# Reshaping a minibinder against a DsrE/DsrF-like protein

A leucine stands midway along a β-strand of the target, a DsrE/DsrF-like family protein from Euzebya, with its side chain beside a neighboring helix. The starting design, a 68-residue minibinder, pairs its first strand with that target strand and lays its second helix alongside.

Target sequence: MIASAALVLNAGSANEQTITALGLVERLVERGVTVRVFAHDEAAVLSAGTHPVARAVEGLIRKGVLGGPLQWIVETDASVALGVDGRQATGVIEGDHAELWGVVRDADLVLSVGVGS

Starting binder: SMEKLVLTMLDGKASEEEKEAARQRVEKFADENGLSEDNRDLLRDVLETMLKRFPVPVQPLTEDDLNQ

The predicted pose of the binder on its target:
């Protein structure tokens, strides 16, 4: 049974893969799948208020309601290193790499975006 | 080890052969895990959405892959 999905993001650009991933998250949540996004490395900027996709991320978080079907988790060290820890959207959860392992291990389906280059 | 399905969107374009290979891996996973038709439809929808624009390696993930 697929009741949960993880989306693992490591790139901070508003590229077609990222936009496609966000659309899939929205569709999964609408189907009743619990989704946990883990944004590490450069992806910590995606949920910061100045980023081009941050409004879309905020919209997804509002659909999910904290503790509901969507959690958006940002790697704390990456957020601090990139200078966006004070600008994360409301509802963003802080986590570390132990959280990443848990998110992936608990998911029935894992979606990832690969930086091929 | 327990397996999970990992779908990764890569840069580039998938050939029709690569798309069919990805579809076969998803169907094999669904068969091996006894997934319901609803779950199969969900996987197909996700996969086809990704395959429209990207190569999609489909891989099982074990505890060894996660760590280590």

All structures and outcomes here come from computation, not measurement. Each candidate is made from, and compared with, the best design so far, called the reference. Changes always refer to binder residues.

## Leu7Phe/Leu42Glu

Leu7, on the binder's strand, touches target Leu111, while Leu42, on its second helix, touches target Leu28. Can an aromatic ring and an acid take their places? The candidate is predicted to bind far worse and has no reliable placement on the target. The ring may crowd the strand, or the charge may sit poorly against a leucine.

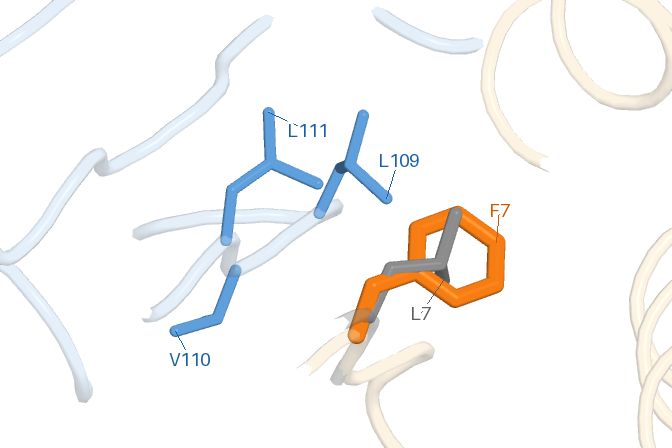
Leu7Phe near Leu109, Val110 and Leu111, with the old side chain gray, the new one orange and target residues blue. Only one of the repeated predictions is pictured each time, with dashes for its possible hydrogen bonds; a bond that most other predictions lack is treated as absent in the text.

## Lys4Ile

Lys4, early in the strand, rests against target Arg105 and hydrogen-bonds to the backbone of target Arg105 and Ala107. What does isoleucine do here? It is predicted to destabilize the complex greatly. Ile4 touches target Arg105 and Val110, but the hydrogen bonds disappear, probably loosening this end of the strand. Several distant contacts also lapse.

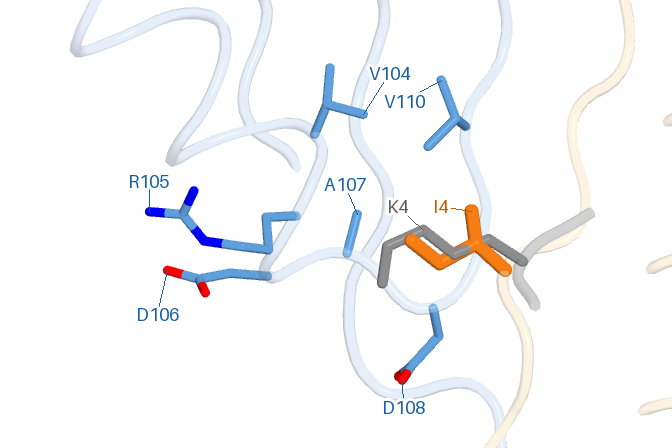
Lys4Ile beside target Arg105, Ala107 and Val110.

## Leu43Ala/Phe54Leu

Helical Leu43 meets target Ile2 and Leu109, and Phe54, in the following loop, covers target Glu16, Gln17 and Thr20. Will smaller side chains serve? Predicted binding is much worse, and the model cannot settle on an arrangement. Both changes remove nonpolar surface, so either could be responsible.

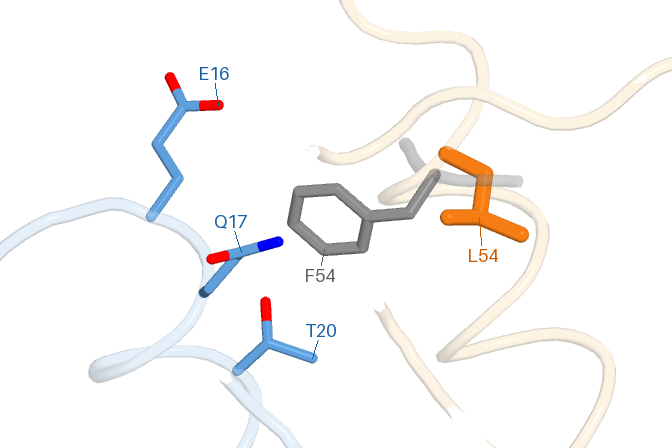
Phe54Leu with target Glu16, Gln17 and Thr20.

## Val46Trp

Val46 points from the second helix toward target Leu24. How does tryptophan fare there? This candidate is predicted to bind far worse. Trp46 reaches target Leu24, Leu28, Leu109 and Leu111 and hydrogen-bonds to the Leu24 backbone. However, binder Leu7 loses target Leu111, and binder Asp45 loses its salt bridge to target Arg31. The large ring seems to gain contacts by displacing its neighbors.

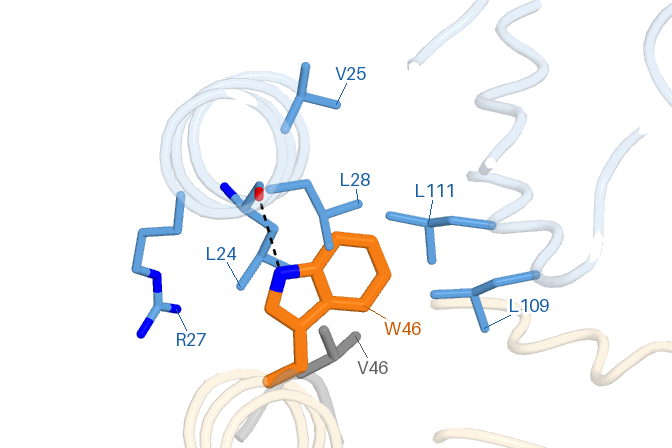
Val46Trp among target Leu24, Leu28, Leu109 and Leu111.

## Leu7Glu/Thr8Leu

Leu7 touches target Leu111, and the next strand residue, Thr8, touches target Ser112. What follows if the first becomes charged and the second nonpolar? The pair is predicted to destabilize the complex severely, leaving no trustworthy bound structure. Burying a carboxylate against leucine is a plausible cost, though the loss of threonine may also matter.

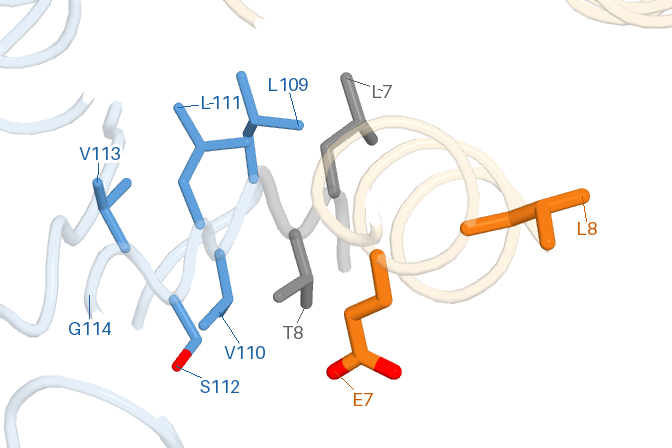
Leu7Glu/Thr8Leu along the target strand from Leu109 to Gly114.

## Leu5Ile/Val46Leu

Leu5 pairs through its backbone with target Val110, and Val46 contacts target Leu24. Does exchanging these for related side chains matter? Predicted binding is about the same, so the reference stays. Ile5 keeps the pairing and Leu46 adds target Leu28, while the salt bridge from binder Asp45 to target Arg31 disappears. Gains and losses may cancel.

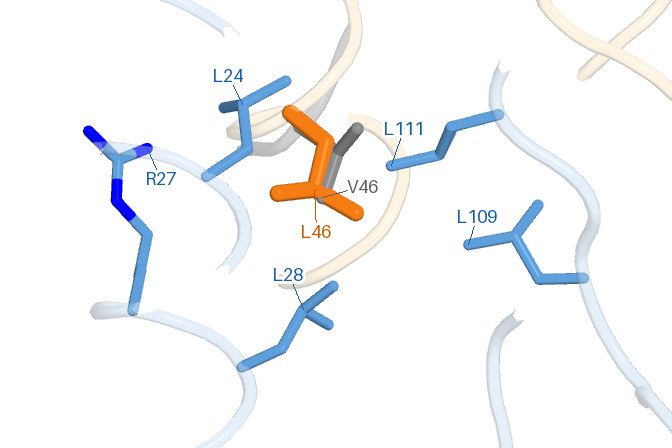
Val46Leu near target Leu24, Arg27 and Leu28.

## Leu5Met/Thr8Ala

Leu5 supplies backbone pairing with target Val110, while Thr8 leans on target Ser112. How does the strand respond to methionine and alanine? The candidate is predicted to bind much worse. Met5 adds a backbone bond to target Asp108 and contact with target Leu109, but Ala8 only grazes target Ser112. Threonine favors strands more than alanine does, making its removal the likelier cause.

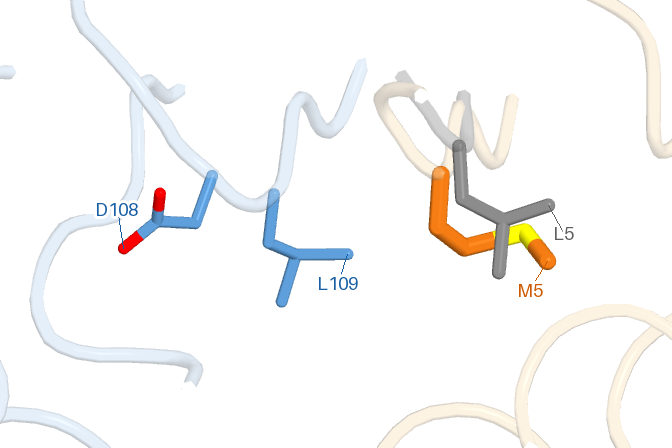
Leu5Met beside target Asp108 and Leu109.

## Met9Glu

Met9 ends the strand, with its backbone bonded to target Ser112 and Gly114 and its side chain against target Gln17, Thr20 and Ala21. Can glutamate, similar in length, substitute? It is predicted to destabilize the complex greatly, and no dependable binding mode emerges. This recess probably needs a nonpolar occupant and cannot compensate for a buried charge.

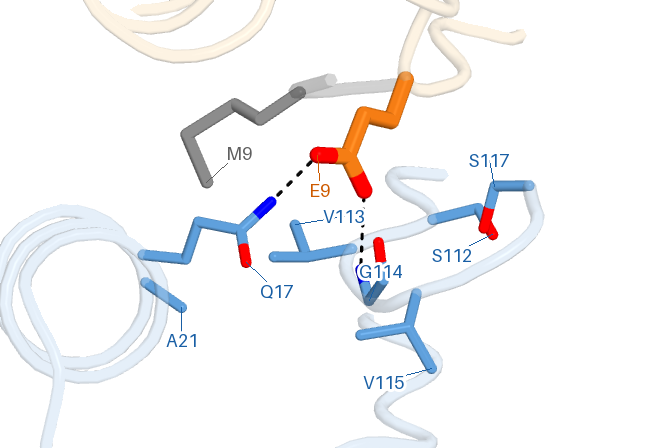
Met9Glu near target Gln17, Ala21, Ser112 and Gly114.

## Leu7Met

Leu7 touches target Leu111 and pairs with the backbone of target Val110 and Ser112. What does an unbranched side chain do here? Methionine is predicted to stabilize the complex, and this candidate becomes the reference. Met7 keeps those interactions and also reaches target Leu109, while binder Met9 gains a backbone hydrogen bond with target Gln17. Flexibility may let Met7 fit against both leucines.

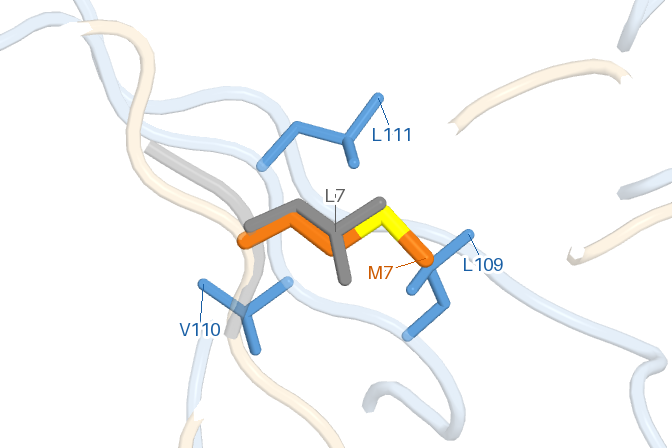
Leu7Met with target Leu109, Val110 and Leu111.

## Asp38Met/Leu42Gln

On the second helix, Asp38 only brushes target Arg31, whereas Leu42 now contacts target Ile2, Leu28 and Arg31. Can methionine and glutamine replace them? Predicted binding is far worse, with no credible placement. As with Glu42, a polar group faces a largely nonpolar patch, although neither substitution is tested alone.

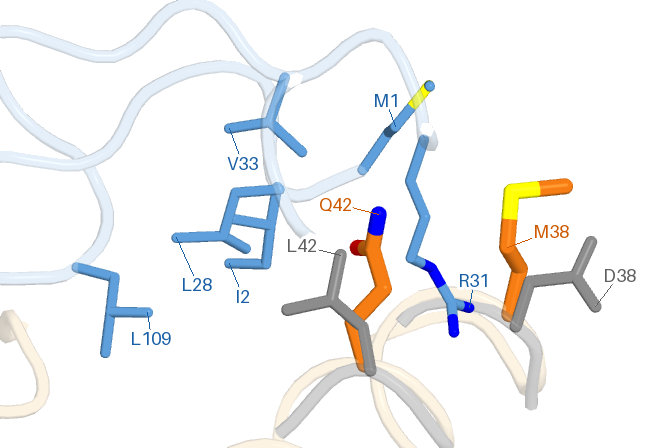
Asp38Met/Leu42Gln near target Ile2, Leu28 and Arg31.

## Met9Phe/Glu63Asp

Met9 nestles against target Gln17, Thr20 and Ala21, while Glu63, on the third helix, has no lasting target contact. What happens with a ring at the first and a shorter acid at the second? The candidate is predicted to bind far worse. Phe9 retains the strand pairing but loses all of those helix contacts, and Asp63 stays clear of the target. The rigid ring probably fits the recess poorly.

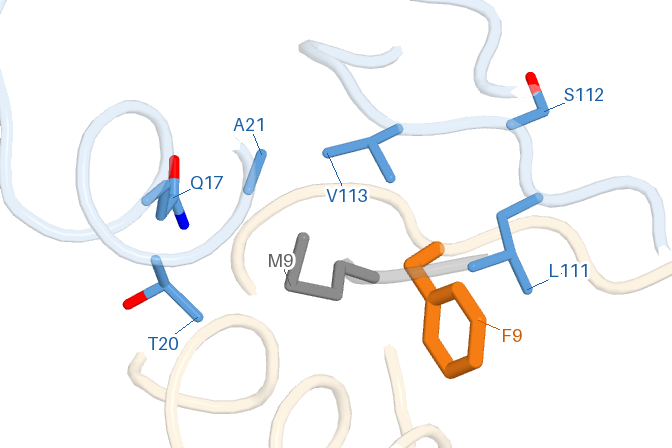
Met9Phe near target Gln17, Thr20 and Ala21.

## Met2Arg/Asn39Ser

Met2, ahead of the strand, makes no persistent target contact, and helical Asn39 touches target Met1 and Ile2. What do arginine and serine bring? Together they are predicted to stabilize the complex, and both enter the reference. Ser39 hydrogen-bonds to the backbone of target Ile2, and Arg2 comes just within reach of target Asp108. The new bond, the charge attraction or both may help.

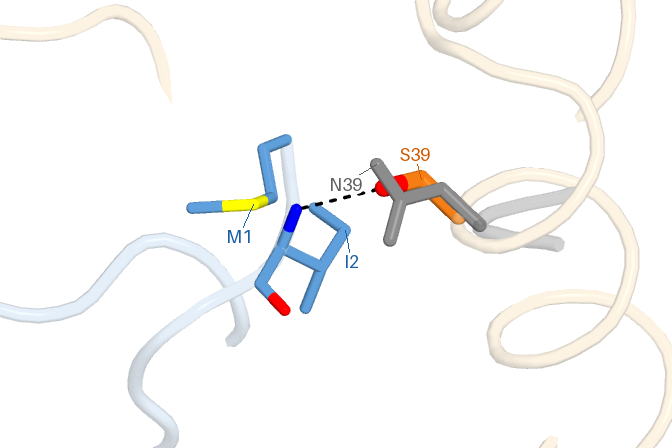
Asn39Ser beside target Met1 and Ile2.

## Lys4Ile/Val46Thr

Lys4 now touches target Val104 and Arg105 and bonds to the Arg105 backbone, while Val46 touches target Leu24 and Leu111. How do isoleucine and threonine fare in this setting? The candidate is predicted to bind better and becomes the reference.

Thr46 keeps valine's contacts, and Ile4 lies against target Arg105. Binder Arg2 now hydrogen-bonds to the backbone of target Arg105 and Ala107, as Lys4 originally did. This handover may explain why Lys4Ile, so costly earlier, is now accommodated, though the two changes share the credit.

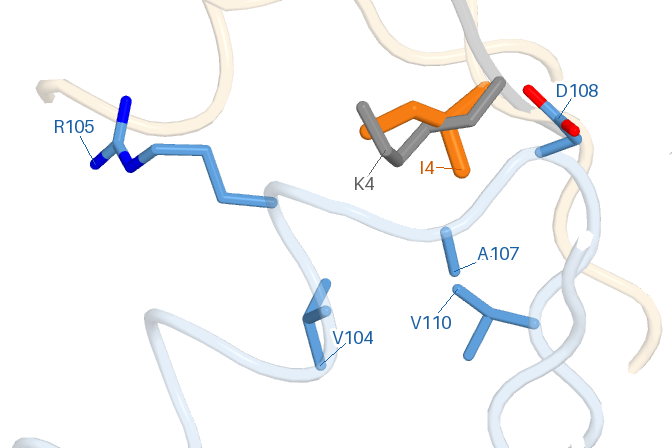
Lys4Ile near target Val104, Arg105 and Ala107.

## Leu42Phe

Leu42 sits among target Ile2, Leu28 and Arg31. Does a larger nonpolar side chain suit that spot? Phenylalanine is predicted to destabilize the complex. It touches the same residues, but binder Leu35 and Ser39 no longer nestle against target Ile2, and binder Met9 loses its hydrogen bond with target Gln17. The extra bulk may nudge the binder out of position.

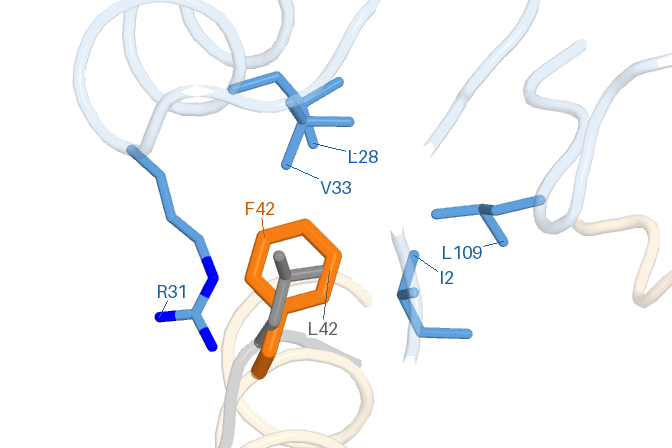
Leu42Phe among target Ile2, Leu28 and Arg31.

## Leu5Lys/Leu10Ile

Leu5 now touches target Leu109 and pairs with target Asp108 and Val110. Leu10, just past the strand, touches target Gly114 and bonds through its backbone to target Gln17. Are lysine and isoleucine interchangeable with these leucines? The candidate is predicted to bind far worse, and its position on the target is uncertain. Lysine brings charge beside a nonpolar residue, while isoleucine's branching might strain the loop.

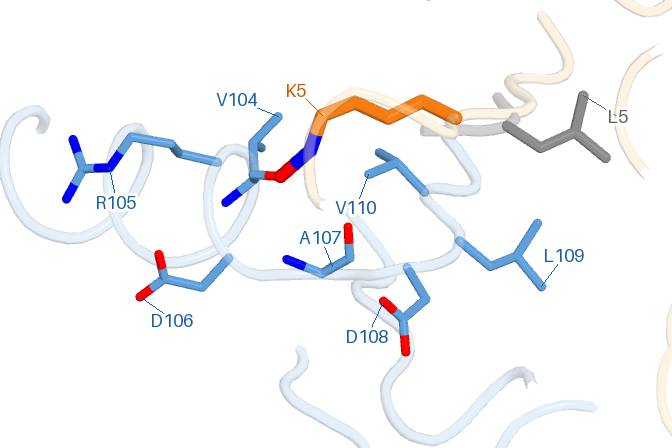
Leu5Lys near target Asp108, Leu109 and Val110.

## Met7Leu/Thr46Val

Met7 contacts target Leu109 and Leu111, and Thr46 contacts target Leu24 and Leu111. What if both return to their starting identities? Predicted binding is essentially unchanged, and the reference keeps Met7 and Thr46. Leu7 and Val46 make the same contacts, and binder Met50 regains target Leu111. Methionine's earlier advantage may depend on its surroundings, and the threonine hydroxyl seems dispensable, unless the reversions offset each other.

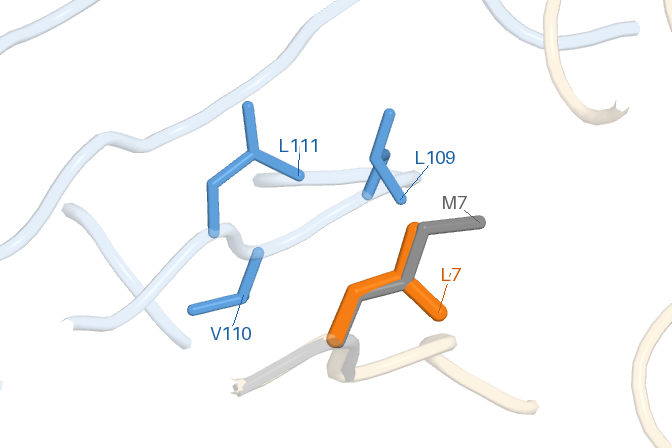
Met7Leu with target Leu109, Val110 and Leu111.

## Leu5Met

Leu5 rests on target Leu109 and pairs with target Asp108 and Val110. What does methionine do without a second change? The complex is predicted to be about as stable, so Leu5 stays. Met5 preserves the same interactions. This strengthens the suspicion that Thr8Ala caused the earlier loss, although the reference has since changed.

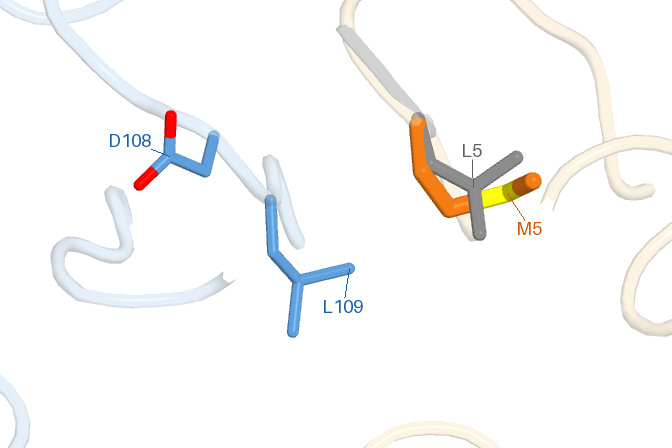
Leu5Met next to target Asp108 and Leu109.

## Leu35Ala

Leu35, in the loop before the second helix, touches target Ile2. How much does that contact contribute? With alanine, predicted binding stays about level, and the reference is retained. Ala35 no longer holds any steady target contact, suggesting that this peripheral interaction adds little.

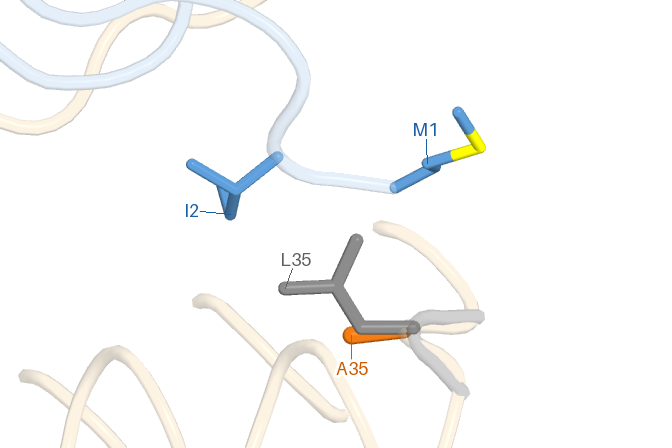
Leu35Ala near target Met1 and Ile2.

## The resulting design

The best design carries Met2Arg/Lys4Ile/Leu7Met/Asn39Ser/Val46Thr. It is predicted to bind far better than the starting design, and its interface is modelled with confidence.

Final binder: SREILVMTMLDGKASEEEKEAARQRVEKFADENGLSEDSRDLLRDTLETMLKRFPVPVQPLTEDDLNQ

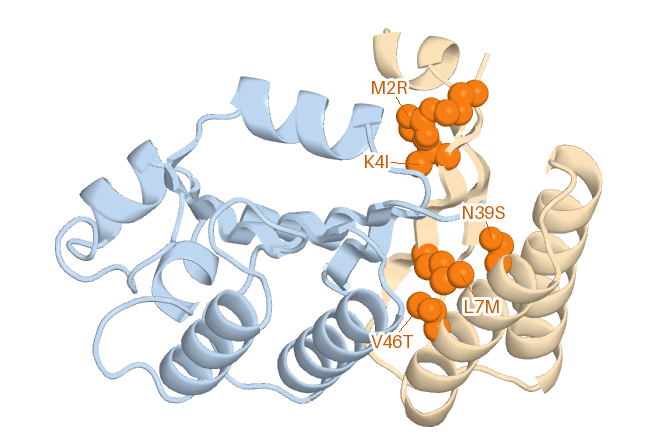
The whole final complex, with the target pale blue, the binder pale orange and side chains that differ from the start as orange spheres.

## What this target wants

The predictions favor a binder strand whose backbone pairs with the target from Asp108 to Gly114. Along that strand, they favor a medium nonpolar side chain at position 5, methionine or leucine at 7, and methionine at 9, facing target Gln17, Thr20 and Ala21. Thr8 appears worth keeping. The backbone of target Arg105 and Ala107 seems to need a hydrogen-bond donor, either Lys4 or, with Ile4 present, Arg2, which also forms a salt bridge with target Asp108.

On the binder's second helix, the predictions favor leucine at 42 and a modest side chain such as threonine or valine at 46, against the target's leucine-rich surface. Ser39 supplies a bond to the backbone of target Ile2. Binder Leu43 and Phe54 are best retained, though they are only tested together. Salt bridges from binder Asp45 to target Arg31 and from binder Arg53 to target Glu16 line the rim, but are not tested directly.

The predictions disfavor aromatic bulk at binder positions 42 and 46, and probably at 7 and 9. They also disfavor charge at 9, and probably charged or strongly polar groups at 5, 7 and 42. Throughout, they favor side chains that fill their space without displacing their neighbors.